Designing a minibinder against Baculoviral IAP repeat containing 5a

The target is Baculoviral IAP repeat containing 5a, a survivin-family protein from Euteleosteomorpha.

Target sequence: MEPFNEEYIKMYFYENRLKTFEGWPFDEDCTCTPENMAKAGFIHTPSENSPDIAMCFFCLKELEGWEPEDDPEKEHKSHSSSCHFISLKKKVEELTVEEFFKLQKERHKFIINKSCNEAITKFEDAAKLRRAEIIKTAMGEE

Starting 65-residue binder: GLTVRQIIIFLSSVEKDIIKLAKEQGKSEDEILEILAKEFKELHPDAGDETMKEFKKFMKKFLEN

The site joins the target's N-terminal stretch, including Phe4, Tyr12 and Phe13, to a helical patch bearing Val97, Phe100 and Phe101. All structures and outcomes here are computed, with nothing measured in a lab. Each trial makes a replacement in the parent, the best binder so far, and only improvements are carried forward.

Is this binder improved by I19F, in helix 2? Result: It appears not; predicted binding worsens. Ile19 rests against target Phe4, whereas Phe19 finds no steady partner, and the binder's C-terminal end loses hold of target Met1. The ring may be too bulky here.

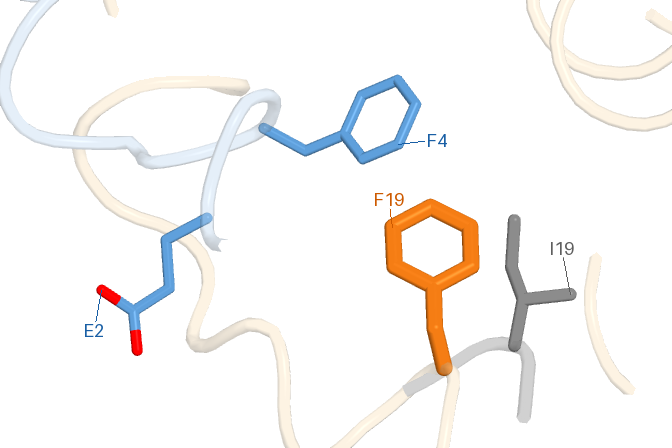
I19F is shown near target Glu2 and Phe4, with the old side chain gray, the new one orange and target residues blue. Here and below, any dashes link polar atoms that lie close in one sampled model; some don't hold up in repeat predictions, and the text doesn't count them.

How does I19V stack up against the parent on predicted binding? Result: Ahead of it, becoming the new parent. Val19 keeps target Phe4 and adds Glu2, which also forms a salt bridge with binder Lys23, although binder Leu11 loses target Ile9. A smaller hydrophobic side chain may let the target's N-terminal loop settle closer.

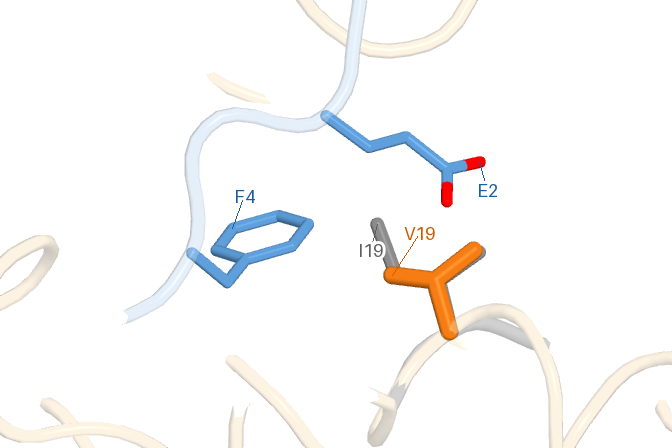
I19V is shown with target Glu2 and Phe4.

Does F10W, in helix 1, reduce the binder's hold on the target? Result: Yes, the predicted hold is greatly reduced. Phe10 only grazes target Phe4, yet with Trp10 the complex cannot be modelled reliably. The lost contact seems too slight to explain this.

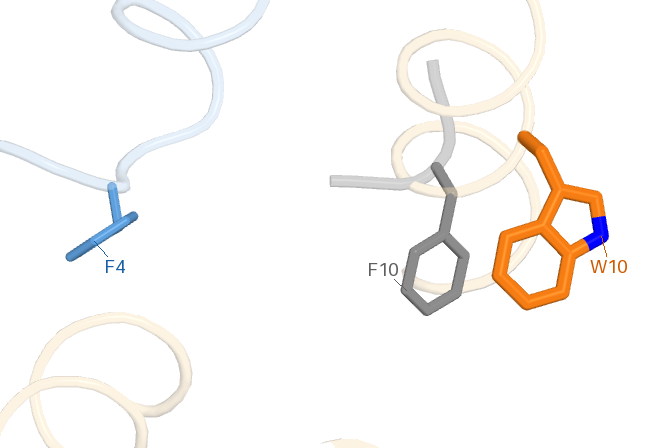
F10W is shown beside target Phe4.

Does the F58L variant, altered in helix 4, bind more tightly than the parent? Result: No, it is predicted to bind far less tightly. Leu58 still meets target Val97 and Phe101, but binder Lys61 loses both target Phe101 and its salt bridge to Glu98. New contacts from binder Val4 and Ile7 do not compensate. The aromatic ring may hold helix 4 in position.

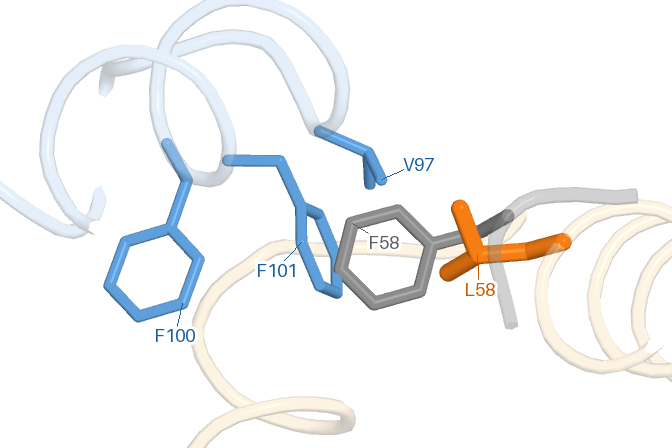
F58L is shown with target Val97, Phe100 and Phe101.

Is the binder improved by F62W, also in helix 4? Result: It appears not; predicted binding hardly changes. Trp62 keeps target Met1 and Gln104 while trading Pro3 and Phe101 for Phe4. Binder Lys23 loses its salt bridge, but binder Leu36 reaches target Phe4, so gains and losses may cancel.

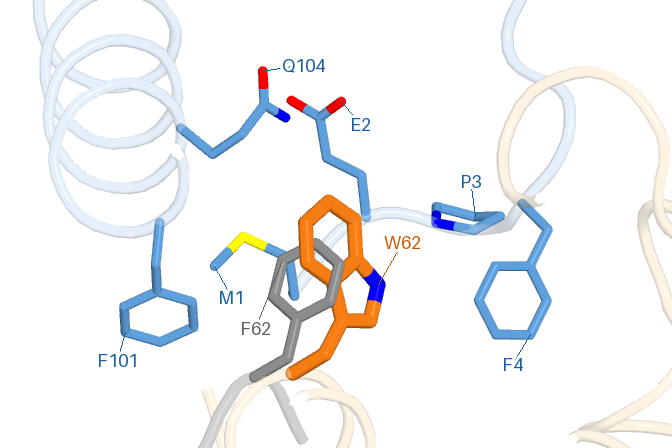
F62W is shown with target Met1 through Phe4, Phe101 and Gln104.

How does V19W compare with the parent on predicted binding? Result: Far behind it. Like valine, Trp19 touches target Glu2 and Phe4, but the salt bridge from binder Lys23 disappears. Together with I19F, this suggests there is little room for a ring here.

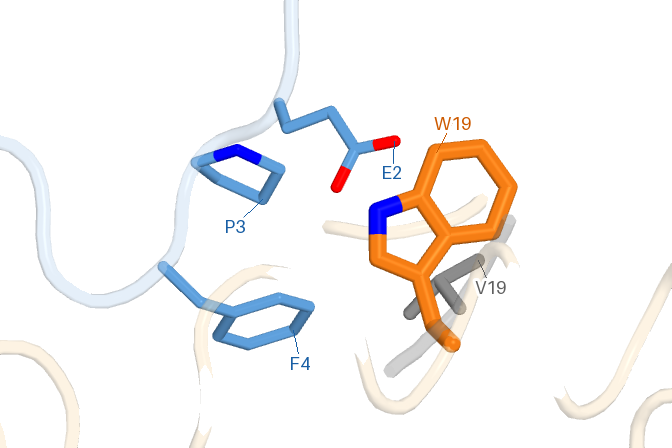
V19W is shown with target Glu2, Pro3 and Phe4.

Does I8M, in helix 1, loosen the binder's hold? Result: Yes, the predicted hold is much weaker. Ile8 nestles among target Tyr12, Phe13 and Phe100, while the Met8 variant has no dependable placement. A flexible, unbranched chain may fill this aromatic cluster poorly.

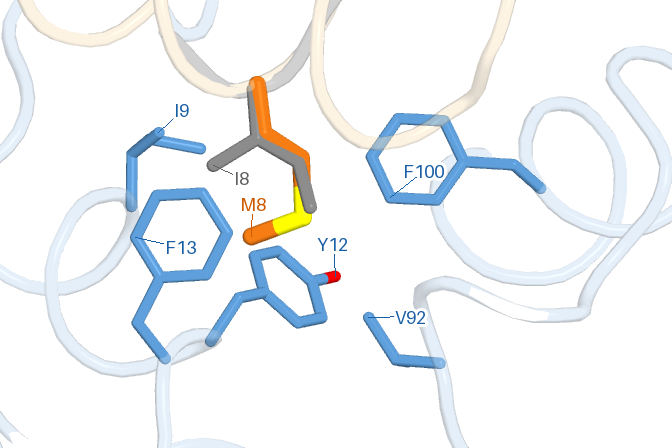
I8M is laid onto the parent's pose, with target Ile9, Tyr12, Phe13, Val92 and Phe100.

Does N65P, at the C-terminus, make the binder attach more tightly? Result: No, predicted binding is about the same. Asn65 leans on target Phe101, whereas Pro65 makes no lasting contact, and binder Leu11 regains target Ile9. The terminal contact seems dispensable.

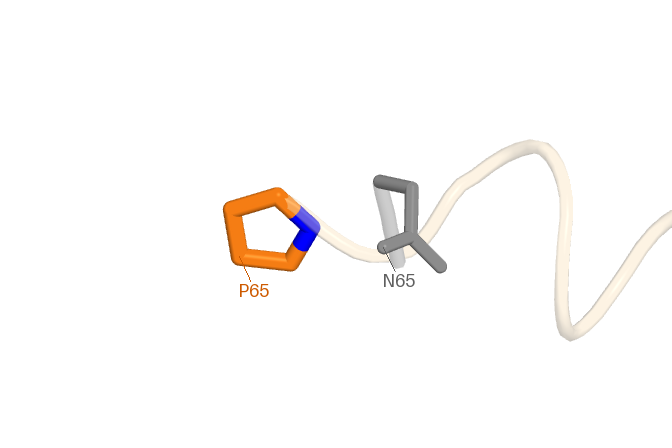
N65P is shown with the parent laid onto the new pose.

Is the binder improved by F62M? Result: It appears so; predicted binding strengthens, and this becomes the parent. Met62 gives up target Gln104, keeps Met1, Pro3 and Phe101, and adds a backbone-to-backbone hydrogen bond with Met1. Binder Phe10 and Leu36 now press against target Phe4, and binder Phe58 reaches target Phe100. Methionine's flexibility may allow closer packing than either ring does.

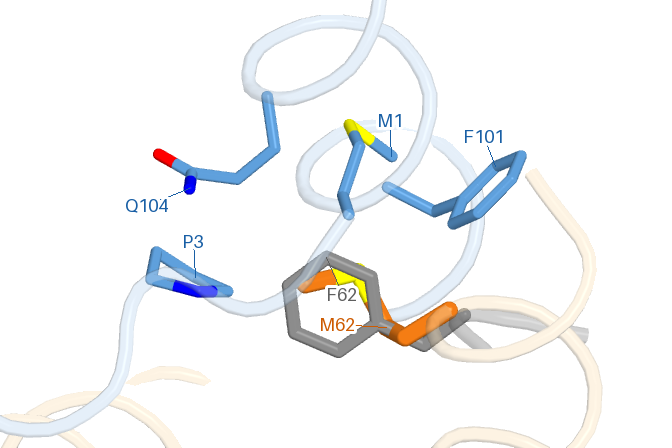
F62M is shown with target Met1, Pro3, Phe101 and Gln104.

How does E15F, in the loop after helix 1, stack up on predicted binding? Result: Far behind the parent. Glu15 only brushes target Phe4, and Phe15 leaves the binding arrangement uncertain. Swapping a charge for a bulky ring may disturb the loop, but the contacts do not establish why.

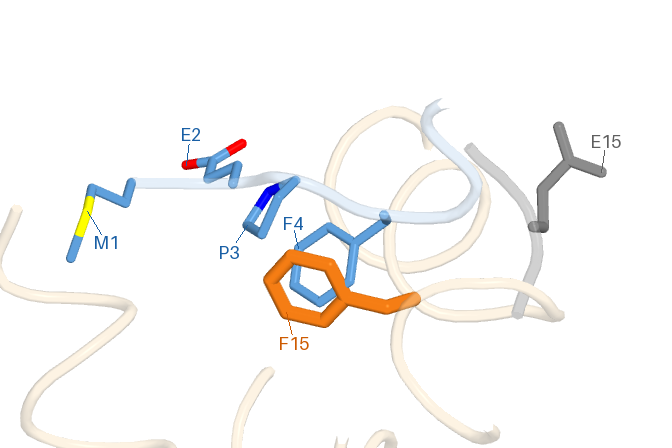
E15F is laid onto the parent's pose, with target Met1 through Phe4.

Does L43I, in helix 3, reduce the binder's hold? Result: No, the predicted hold is essentially unaffected. Neither residue makes steady contact with the target, and their similar size and hydrophobicity probably preserve the fold.

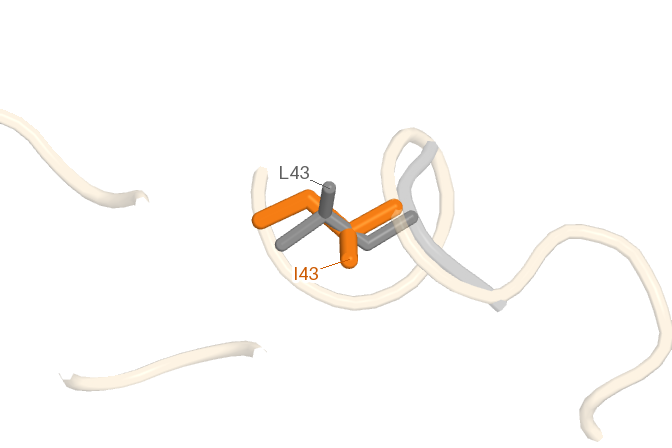
L43I is shown with no target residue close enough to draw.

Does the I8W variant bind more tightly than the parent? Result: No, it is predicted to bind far less tightly. Isoleucine's fit against target Tyr12, Phe13 and Phe100 gives way to a complex with no trustworthy arrangement. Tryptophan is probably too large for that space.

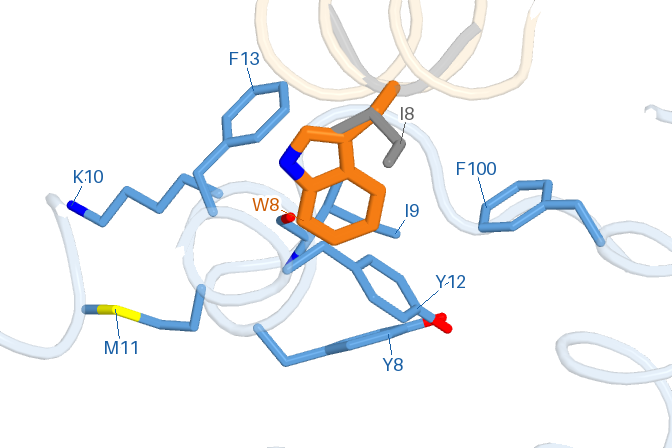
I8W is laid onto the parent's pose, with target Tyr8 through Phe13 and Phe100.

Is the binder improved by E15P? Result: It appears not; predicted binding worsens. Pro15 skims target Asn5 as well as Phe4. Elsewhere, binder Phe10, Lys23 and Phe58 lose target Phe4, Glu2 and Phe100, respectively. As with E15F, a change in loop shape may be responsible.

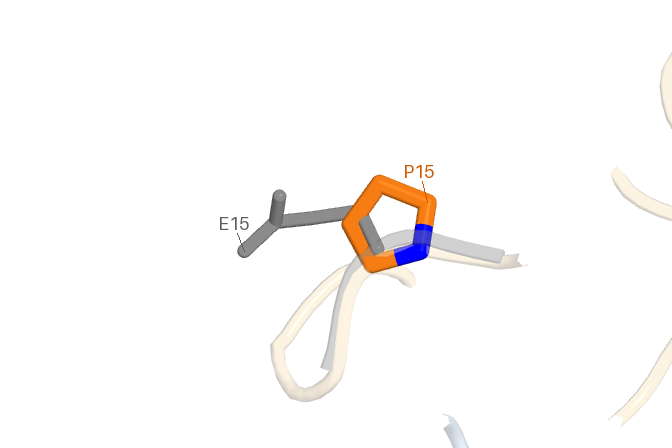
E15P is shown with no target residue close enough to draw.

How does I8L compare with the parent on predicted binding? Result: Roughly level, so Ile8 stays. Leu8 retains target Tyr12, Phe13 and Phe100. Binder Val4 gains target Glu93, while other helix 1 contacts with target Ile9 and Phe13 slip. Set beside methionine and tryptophan, this suggests that the cluster prefers a compact, branched aliphatic side chain.

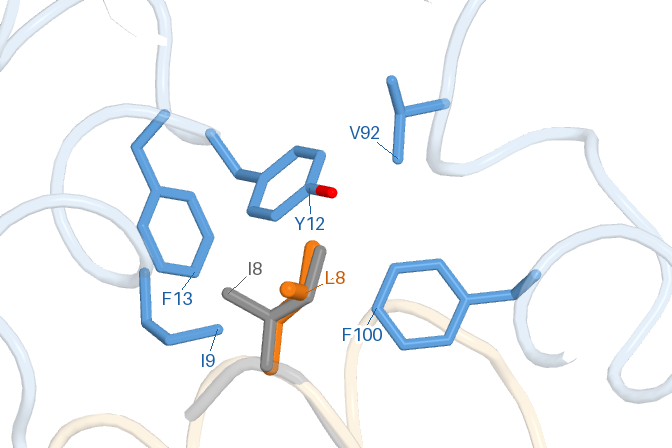
I8L is shown with target Ile9, Tyr12, Phe13, Val92 and Phe100.

Does S12A, in helix 1, weaken the binder's hold? Result: No, the predicted hold is much the same. Ser12 lies against target Ile9 and Lys10, while Ala12 keeps only Ile9. The hydroxyl apparently adds little.

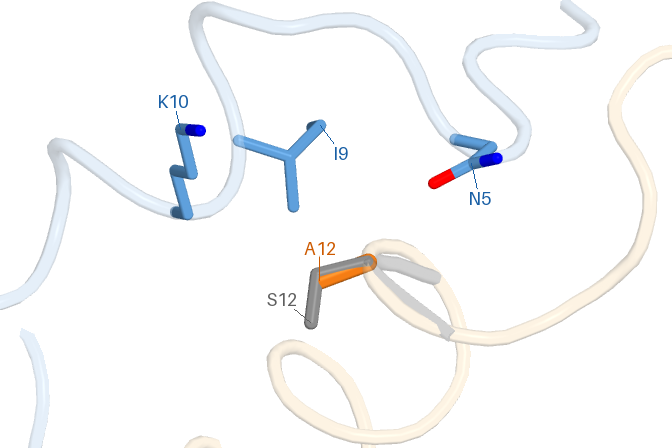
S12A is shown with target Asn5, Ile9 and Lys10.

Does the L36E variant, altered in helix 3, bind more tightly than the parent? Result: No, it is predicted to bind far less tightly. Leu36 touches target Phe4, but Glu36 does not. Binder Phe10 also loses that ring, and binder Leu11 loses target Pro3 and its backbone hydrogen bond to Asn5. A charge probably disrupts the hydrophobic pocket around target Phe4.

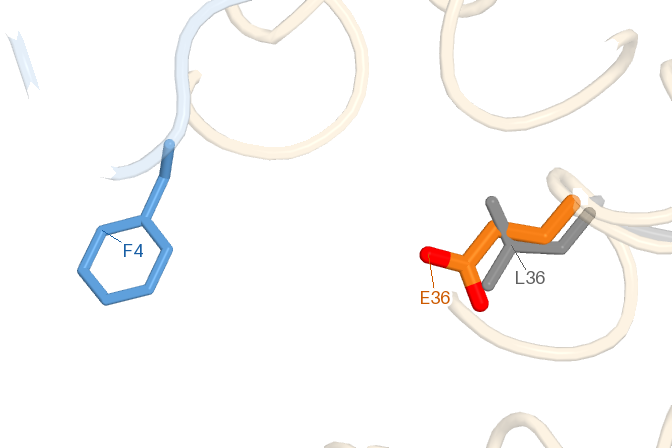
L36E is shown beside target Phe4.

The best design carries I19V+F62M and is predicted to bind far better than the start, with a confidently modelled interface.

Final sequence: GLTVRQIIIFLSSVEKDIVKLAKEQGKSEDEILEILAKEFKELHPDAGDETMKEFKKFMKKMLEN

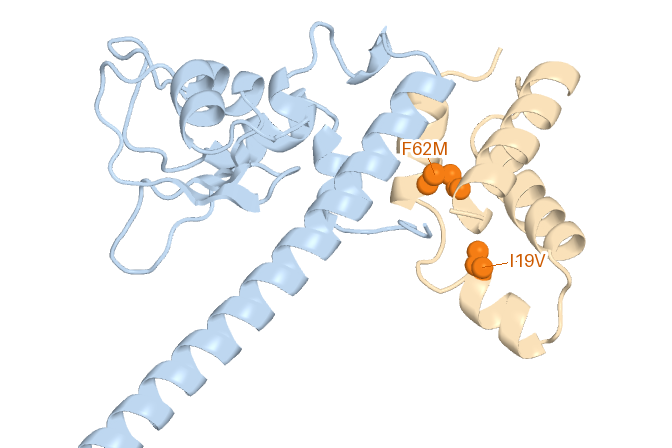
The final complex is shown with the target pale blue, the binder pale orange and the I19V+F62M side chains as orange spheres.

The predictions favor a hydrophobic pocket around target Phe4, lined by binder residues including Phe10, Leu11, Val19 and Leu36. Small valine does best at position 19, and flexible methionine at 62. The target's Tyr12, Phe13 and Phe100 favor isoleucine or leucine at binder position 8, while its Val97 and Phe101 favor phenylalanine over leucine at 58. Around this core, binder Arg5, Lys23 and Lys61 form modelled salt bridges with target Glu93, Glu2 and Glu98, though none is tested directly.

Binder positions 12, 43 and 65 tolerate the replacements tried. The predictions argue against aromatic rings at 19, methionine or tryptophan at 8, tryptophan at 10, glutamate at 36, and phenylalanine or proline in place of Glu15.